# Nanobody substitutions against a DUF317 domain-containing protein

The target was a DUF317 domain-containing protein from Streptomyces mirabilis.

Target sequence: MNGEALRLREWQLGPGQPTLVLEQFSAEEFNLIVDDRADVHFSSKDGRFYLGWFPLGRPGTDGQGWKIADTGTATVRGYHLSFDTETPADIVAAAVARVLETSPRL

Starting nanobody, numbered sequentially along the chain: DVQLVESGGGLVHPGGSLRLSCAASGRLSDNYTVGWFRQAPGKDREFVAAIILKVDVSYYADSVQGRFTISRDNDKNSVYLQMNSLKPEDTAVYYCAAVFGLIVGTSPSDFDYWGRGTQVTVSS

All structures and binding effects described here are model predictions, and experiments might show something different.

(1) The first mutant was I52Y/V55I/G101S. In the binder's CDR2, Ile52 and Val55 lay against target Tyr50, and Val55 also met target Lys67 and made a backbone hydrogen bond to Arg58. Gly101 in CDR3 grazed target Gly47. The mutant was predicted to bind far worse than the starting design and was dropped. It could not be placed reliably on the target, so crowding of Tyr50 by the larger side chains was only a possible explanation.

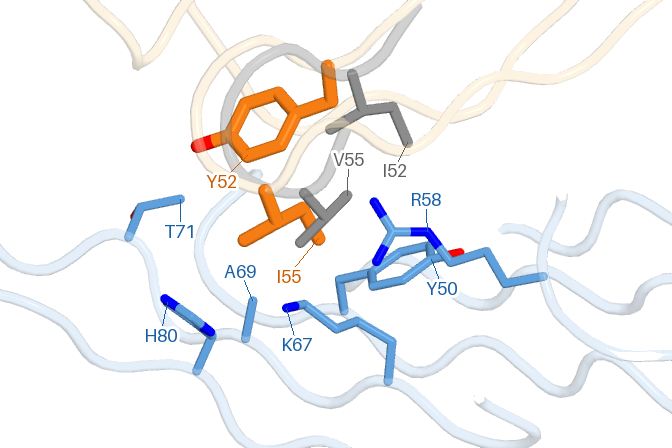
V55I and I52Y near target Tyr50, Arg58 and Lys67, with old side chains in gray, new ones in orange and target residues in blue. Only one of the repeated predictions is pictured each time, with dashes for its possible hydrogen bonds; the text follows the consensus of the predictions, so the two can differ.

(2) K54Q/L102K/V104Y was also made from the starting design. Lys54 in CDR2 touched target Thr71. In CDR3, Leu102 sat among target Phe49, Tyr50, Ala69, Asp70 and Thr71, its backbone hydrogen-bonded to that of Gly47. Val104 rested on target Ile33, His41, Ser43 and Tyr50, with a backbone hydrogen bond to Ser43. The combination was predicted to be very harmful, and no dependable binding geometry emerged. A charge and a bulky ring in place of two closely packed aliphatic side chains were plausible causes.

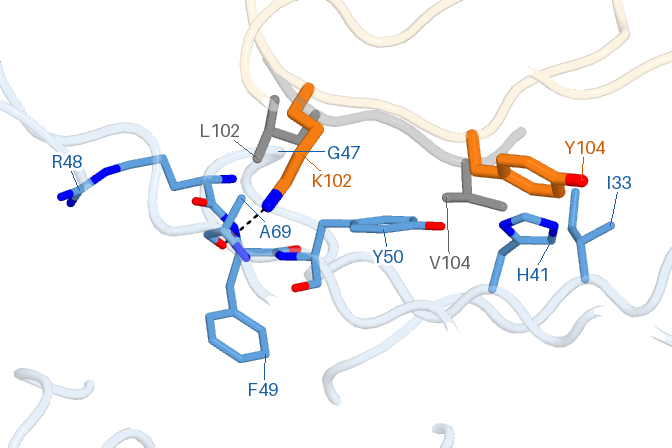
L102K and V104Y with target Ile33, His41, Phe49 and Tyr50.

(3) I103F/V104T/T106G changed only CDR3, where Ile103 leaned on target Gly47, Val104 covered the patch around target Ile33 and His41, and Thr106 brushed that same Ile33. Predicted binding was far worse than for the starting design. Again the nanobody had no convincing position on the target, leaving no contacts from which to assign blame.

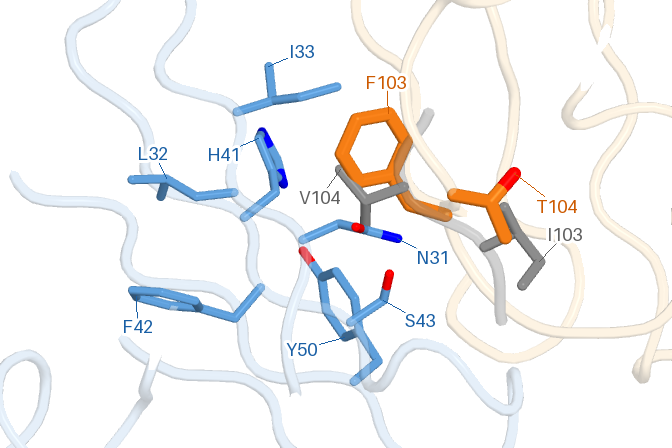
V104T and I103F, laid onto the earlier design's pose, near target Ile33, His41, Ser43 and Tyr50.

(4) K54M replaced the CDR2 lysine that lay against target Thr71. This substitution was predicted to be helpful, and the mutant became the best design so far. Met54 kept the Thr71 contact and also reached target His80. Methionine is long and flexible like lysine but uncharged, so it probably settled against these residues without the cost of drawing a charge out of water.

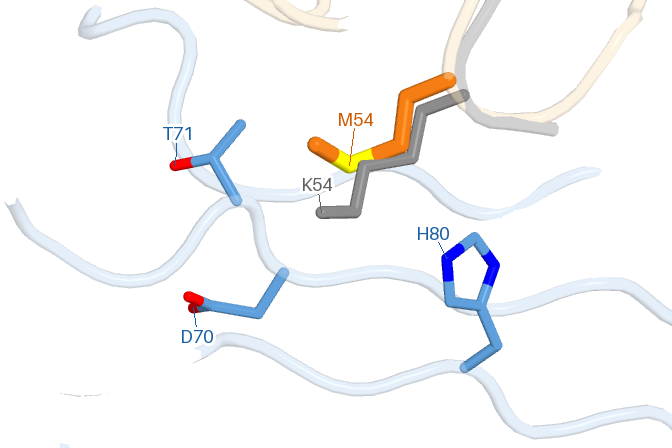
K54M beside target Asp70, Thr71 and His80.

(5) D56Y/S58N/G101A was built on the K54M design. Binder Asp56 made a backbone hydrogen bond to target Arg58, binder Ser58 had no lasting partner, and Gly101 only skimmed target Gly47. The mutant was predicted to bind worse and was set aside. Asn58 took over the bond to the arginine and Ala101 pressed on Gly47, but Tyr56 hardly reached target Gly60 and Thr61. Meanwhile Leu102 lost target Phe49 and Ile103 lost Gly47, suggesting that the new contacts came at the expense of CDR3's fit.

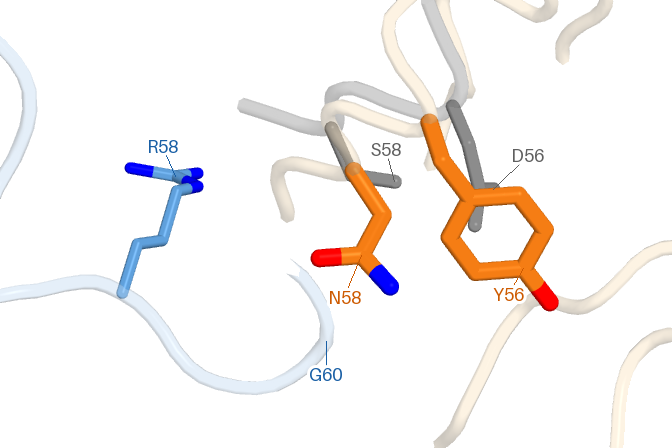
D56Y and S58N with target Arg58 and Gly60.

(6) I103Q put a polar amide in place of the CDR3 isoleucine resting on target Gly47. It was predicted to be harmful relative to the K54M design. Gln103 made only glancing contact with target Asn31, Ser43 and the loop from Lys45 to Gly47, and binder Asp62 no longer lay against target Asp36. A compact nonpolar contact had apparently been traded for loose ones, with no hydrogen bond in return.

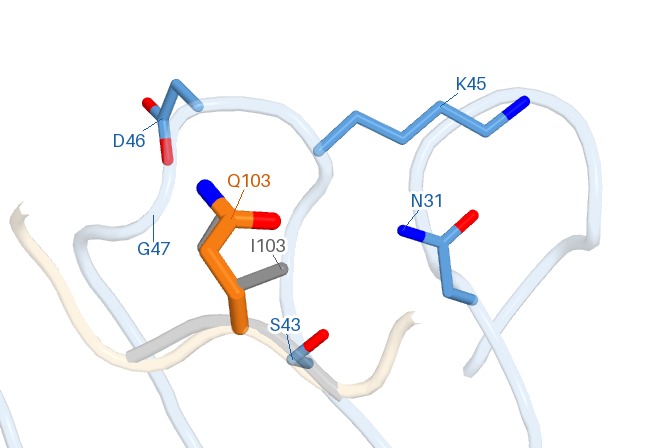
I103Q near target Asn31, Ser43, Lys45, Asp46 and Gly47.

(7) V57F/Y59Q/T106V altered Val57 in CDR2, which touched target Tyr50, along with Tyr59 in CDR2 and Thr106 in CDR3, both now against target Ile33. The set was predicted to be harmless but brought no gain, so K54M remained the best design so far. Phe57 met target His41 instead, Gln59 kept a faint touch on Ile33, and Val106 had no regular contact. In the framework, Gln65 gained a hydrogen bond to target Asp36, and Asp62 no longer sat close to that like charge. These changes may have offset the packing lost at Ile33.

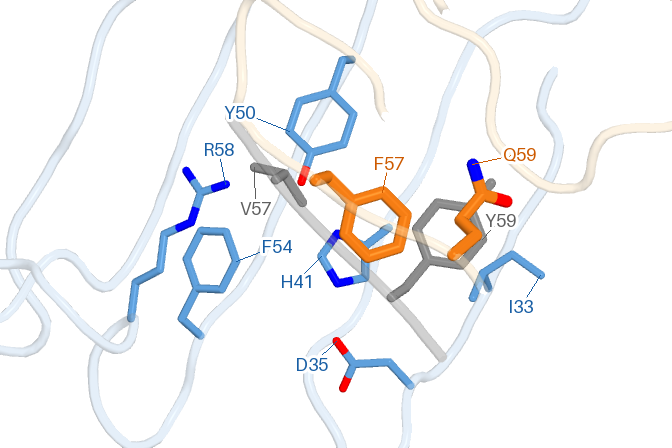
V57F and Y59Q among target Ile33, His41, Tyr50 and Phe54.

(8) L102Y enlarged the CDR3 leucine lodged among target Phe49, Tyr50, Ala69, Asp70 and Thr71. The mutant was predicted to bind far worse. Tyr102 kept the backbone bond to target Gly47 and added one to Ser43, but lost Phe49 and Asp70. CDR2 contacts also rearranged, with Ile52 leaving target Tyr50 and Met54 leaving target Thr71. The long, hydroxyl-tipped ring probably could not occupy the leucine's space without disturbing the neighboring loop.

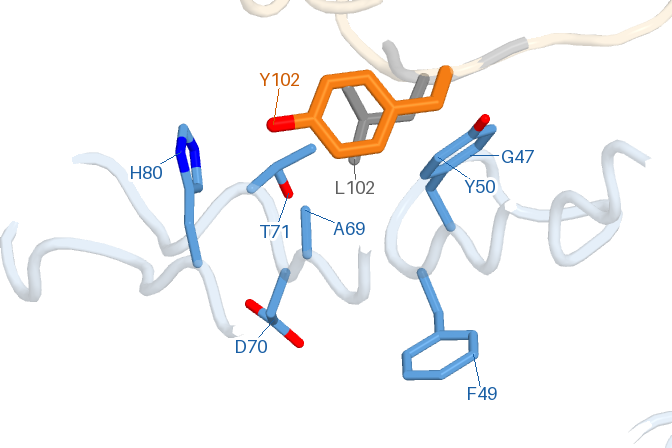
L102Y with target Gly47, Phe49, Tyr50, Ala69 and Thr71.

(9) G101S/L102P/V104G changed the binder glycine next to target Gly47, the leucine against target Phe49 and Tyr50, and the valine over target Ile33 and His41. Together the substitutions were predicted to be severely harmful, and the complex could not be modelled with confidence. Proline cannot donate a backbone hydrogen bond and glycine has no side chain to bury, so both backbone pairing and packing may have suffered.

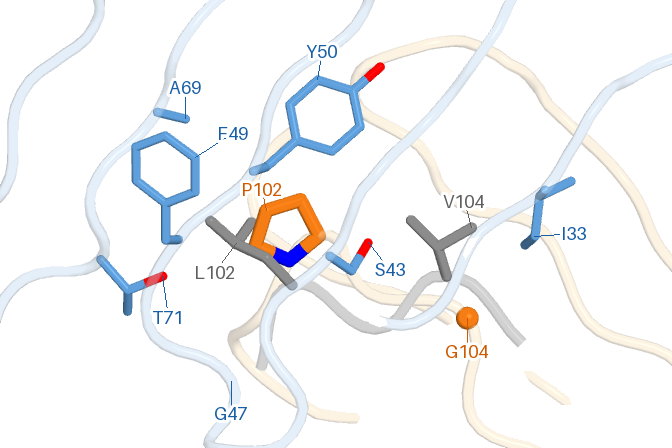
L102P and V104G near target Ile33, Ser43, Gly47, Phe49 and Tyr50.

(10) In I52M/I103Q/T106D, the outgoing residues were Ile52 on target Tyr50, Ile103 on target Gly47 and Thr106 on target Ile33. This mutant was predicted to bind better and replaced K54M as the best design so far. Met52 and Asp106 kept their predecessors' partners, Gln103 again made only light contacts, and Met54 gained target Asp70. Since I103Q alone had been unfavorable, the gain probably came from I52M, T106D or the combination. A flexible methionine may fit the Tyr50 ring better, but its contribution was not isolated.

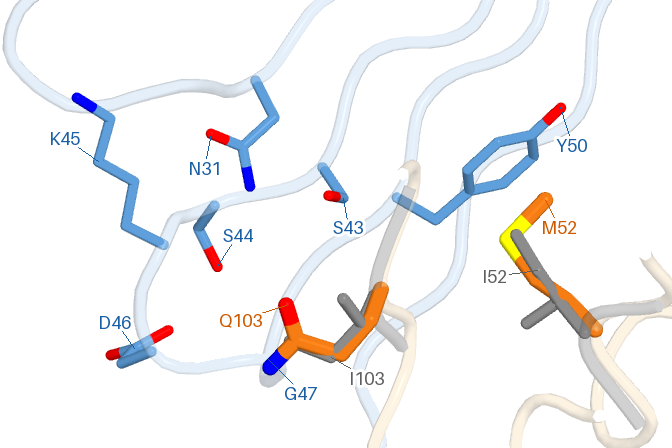
I103Q and I52M with target Ser43, Lys45, Gly47 and Tyr50.

(11) L102I, made on this new background, moved the branch point of the side chain that touched target Phe49, Tyr50, Ala69 and Thr71. The substitution was predicted to be harmful and was not kept. Ile102 held the backbone bond to target Gly47 but lost Phe49, Ala69 and a backbone bond to Ser43. New hydrogen bonds from Val55 to target Lys67 and from Gln103 to target Asn31 did not compensate. Because the two residues are isomers, the site appeared to select for shape as well as hydrophobicity.

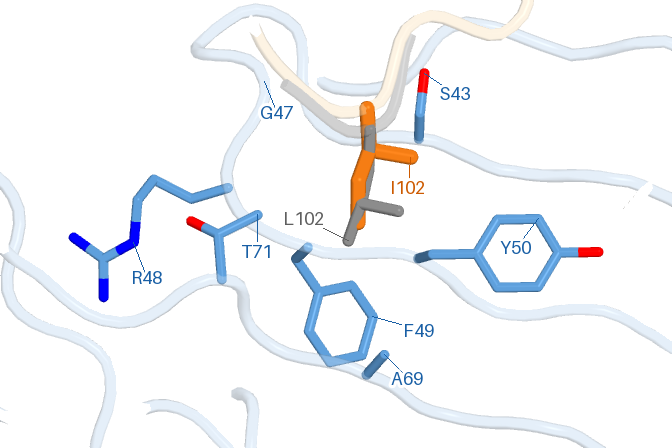
L102I among target Ser43, Gly47, Phe49, Tyr50, Ala69 and Thr71.

(12) Y59H exchanged the CDR2 tyrosine on target Ile33 for a smaller, more polar ring. Binding was predicted to be far worse. His59 still touched Ile33, but binder Val57 gave up target Phe54 and Arg58 and met His41 instead. The tyrosine may have helped hold CDR2 in position, although these shifts did not fully explain so large a loss.

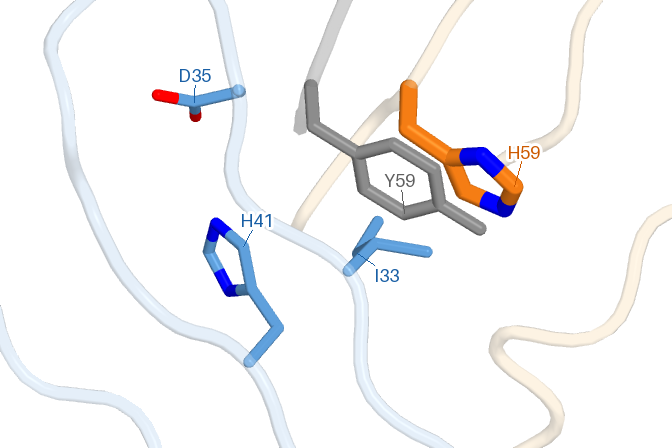
Y59H beside target Ile33, Asp35 and His41.

(13) S58T/F100R/Q103I involved three lightly engaged binder residues. Ser58 grazed target His41, Phe100 in CDR3 had no consistent partner, and Gln103 hovered by target Asn31 and the stretch from Ser43 to Gly47. The combination was predicted to be helpful and became the best design so far. The restored Ile103 sat on Gly47 again, while Thr58 and Arg100 added no contacts. Binder Asn31 regained target Thr71, and Met54 lost target Asp70 and His80. Given mutant 6, the isoleucine was a likely contributor, though the other two substitutions could have acted indirectly.

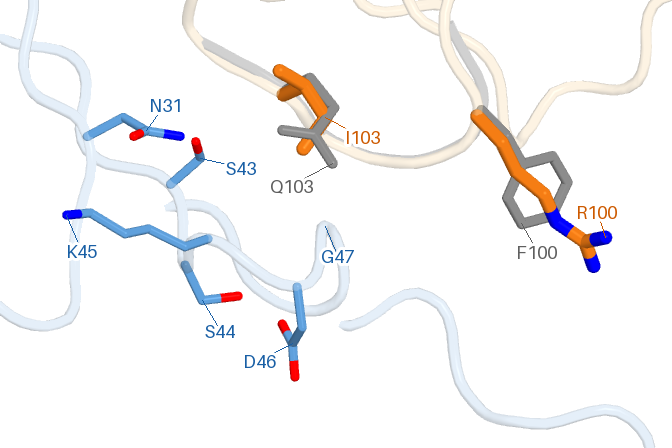
Q103I and F100R with target Asn31 and the segment from Ser43 to Gly47.

(14) V55T swapped a methyl group for a hydroxyl on the CDR2 valine that touched target Tyr50 and Lys67 and bonded through its backbone to target Arg58. The mutant was predicted to bind better and was carried forward. Thr55 kept Lys67 and the Arg58 bond while letting go of Tyr50, and Met54 recovered target His80. A polar side chain of the same shape may be more comfortable beside a lysine, although no new hydrogen bond appeared.

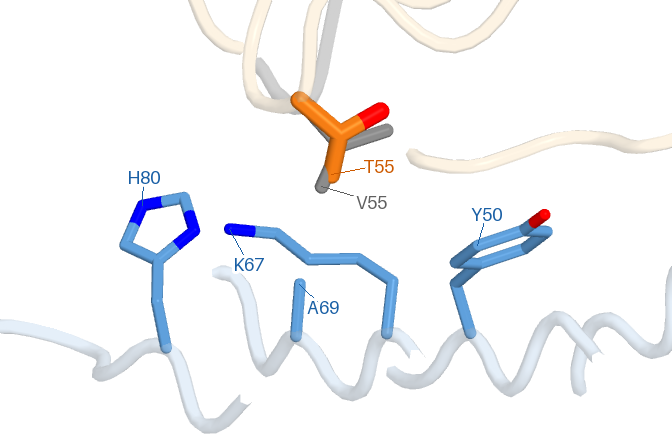
V55T near target Tyr50, Lys67, Ala69 and His80.

(15) V104N introduced an amide where the CDR3 valine lay on target Ile33, His41, Ser43 and Tyr50. Against the best design so far, it was predicted to be very harmful. Asn104 formed hydrogen bonds to the backbone of target Asn31 and His41, but lost the packing against His41 and Tyr50 and the backbone bond to Ser43. The new bonds probably could not repay both those losses and the cost of stripping water from the amide.

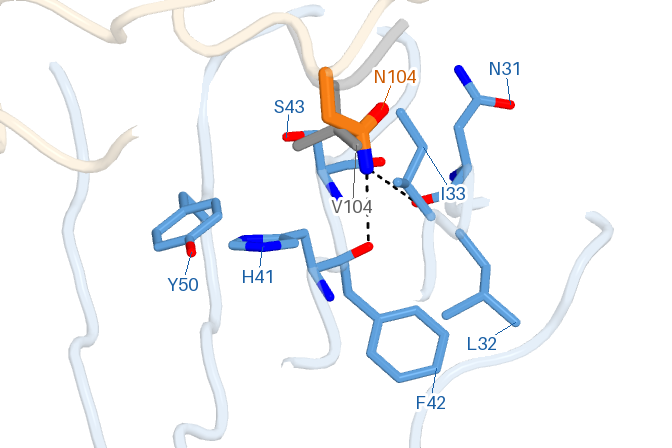
V104N with target Asn31, Ile33, His41, Ser43 and Tyr50.

(16) Y59L/L102F/G105F replaced Tyr59, now against target Ile33 and His41, Leu102 in its site by target Phe49 and Tyr50, and Gly105, which just reached target Ile33. The mutant was predicted to bind far worse. Phe102 made extensive contacts, adding target Arg48 and Asp70, and Phe105 met target Asn31. However, Leu59 lost Ile33, and binder Asn31 and Met54 both came off target Thr71. Either the added CDR3 bulk or the missing tyrosine could have outweighed the new contacts.

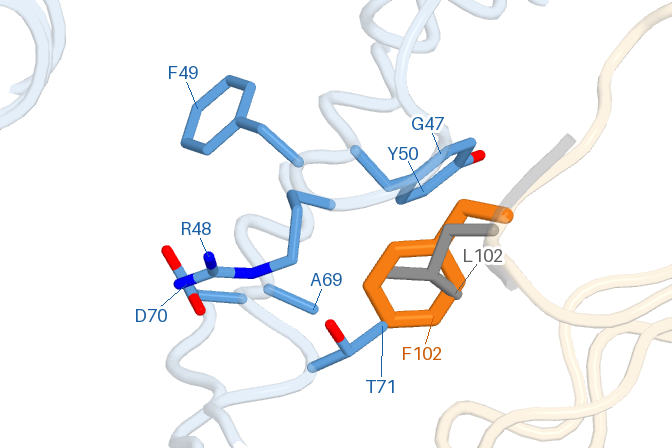
L102F among target Arg48, Phe49, Tyr50, Ala69, Asp70 and Thr71.

(17) Y59N put a short amide in place of the binder ring spanning target Ile33 and His41. This was predicted to be strongly harmful. Asn59 lost both partners and only brushed target Asp35, while Ile103 slipped off target Gly47. As with histidine, a smaller and more polar side chain seemed unable to replace the tyrosine's broad face on these strands.

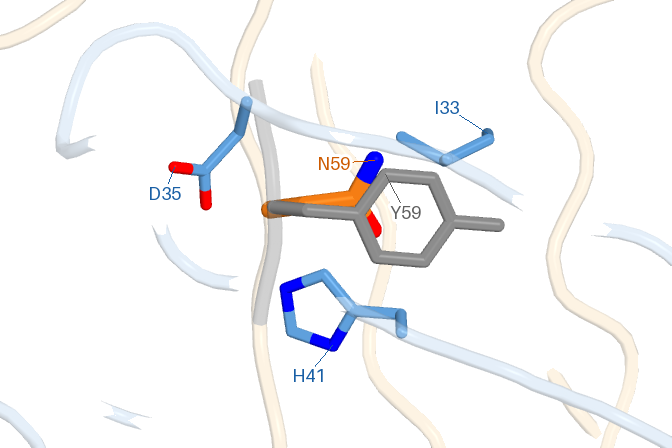
Y59N near target Ile33, Asp35 and His41.

(18) V104T, this time alone, placed a hydroxyl on the side chain that covered target Ile33, His41, Ser43 and Tyr50. The mutant was predicted to bind far worse and was discarded. Thr104 kept most of the valine's contacts and even added a hydrogen bond to Ser43, but lost Ile33. With size nearly unchanged, polarity was the likely cause. The same exchange had been favorable at binder position 55, beside a lysine, whereas this site apparently needed a fully nonpolar side chain.

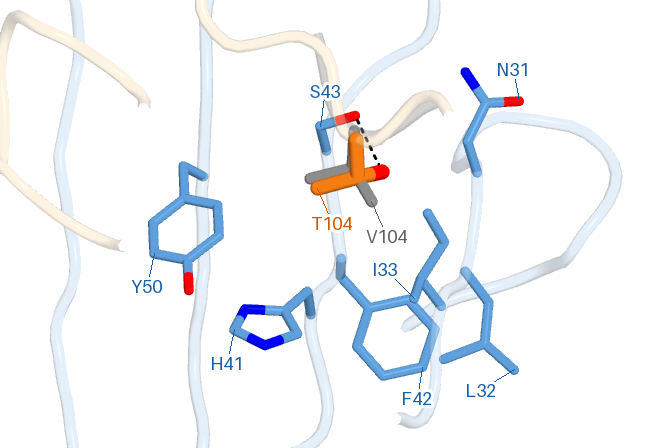
V104T beside target Ile33, His41, Ser43 and Tyr50.

The best design overall was mutant 14, which differed from the start by I52M/K54M/V55T/S58T/F100R/T106D. It was predicted to bind far better than the starting nanobody, and its interface was modelled with confidence.

Final sequence: DVQLVESGGGLVHPGGSLRLSCAASGRLSDNYTVGWFRQAPGKDREFVAAIMLMTDVTYYADSVQGRFTISRDNDKNSVYLQMNSLKPEDTAVYYCAAVRGLIVGDSPSDFDYWGRGTQVTVSS

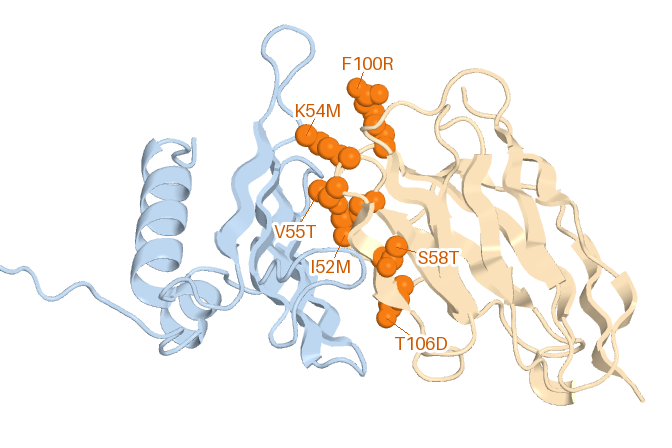
The whole final complex, with the target in pale blue, the binder in pale orange and the side chains of I52M/K54M/V55T/S58T/F100R/T106D as orange spheres.

Against this target, the predictions favored an aliphatic core in CDR3: Leu102 among target Phe49, Tyr50, Ala69 and Thr71, Ile103 on target Gly47, and Val104 over target Ile33, His41 and Tyr50. Backbone hydrogen bonds to target Gly47 and Ser43 held this segment in place. In CDR2 they favored the large ring of Tyr59 across target Ile33 and His41, whose loss was tolerated only alongside V57F and T106V. Nonpolar side chains at binder positions 52 and 57 completed the cover of target Tyr50.

The predicted gains lay around that core, most clearly with an uncharged, flexible methionine at binder position 54 and a small, polar threonine at 55. Met52, Thr58, Arg100 and Asp106 in the binder were supported only as parts of combinations. The predictions argued against aromatic or beta-branched replacements for Leu102, polar side chains at binder positions 103 and especially 104, and smaller polar ones at 59. Extra contacts or hydrogen bonds did not rescue predicted binding when Leu102 or Val104 was replaced.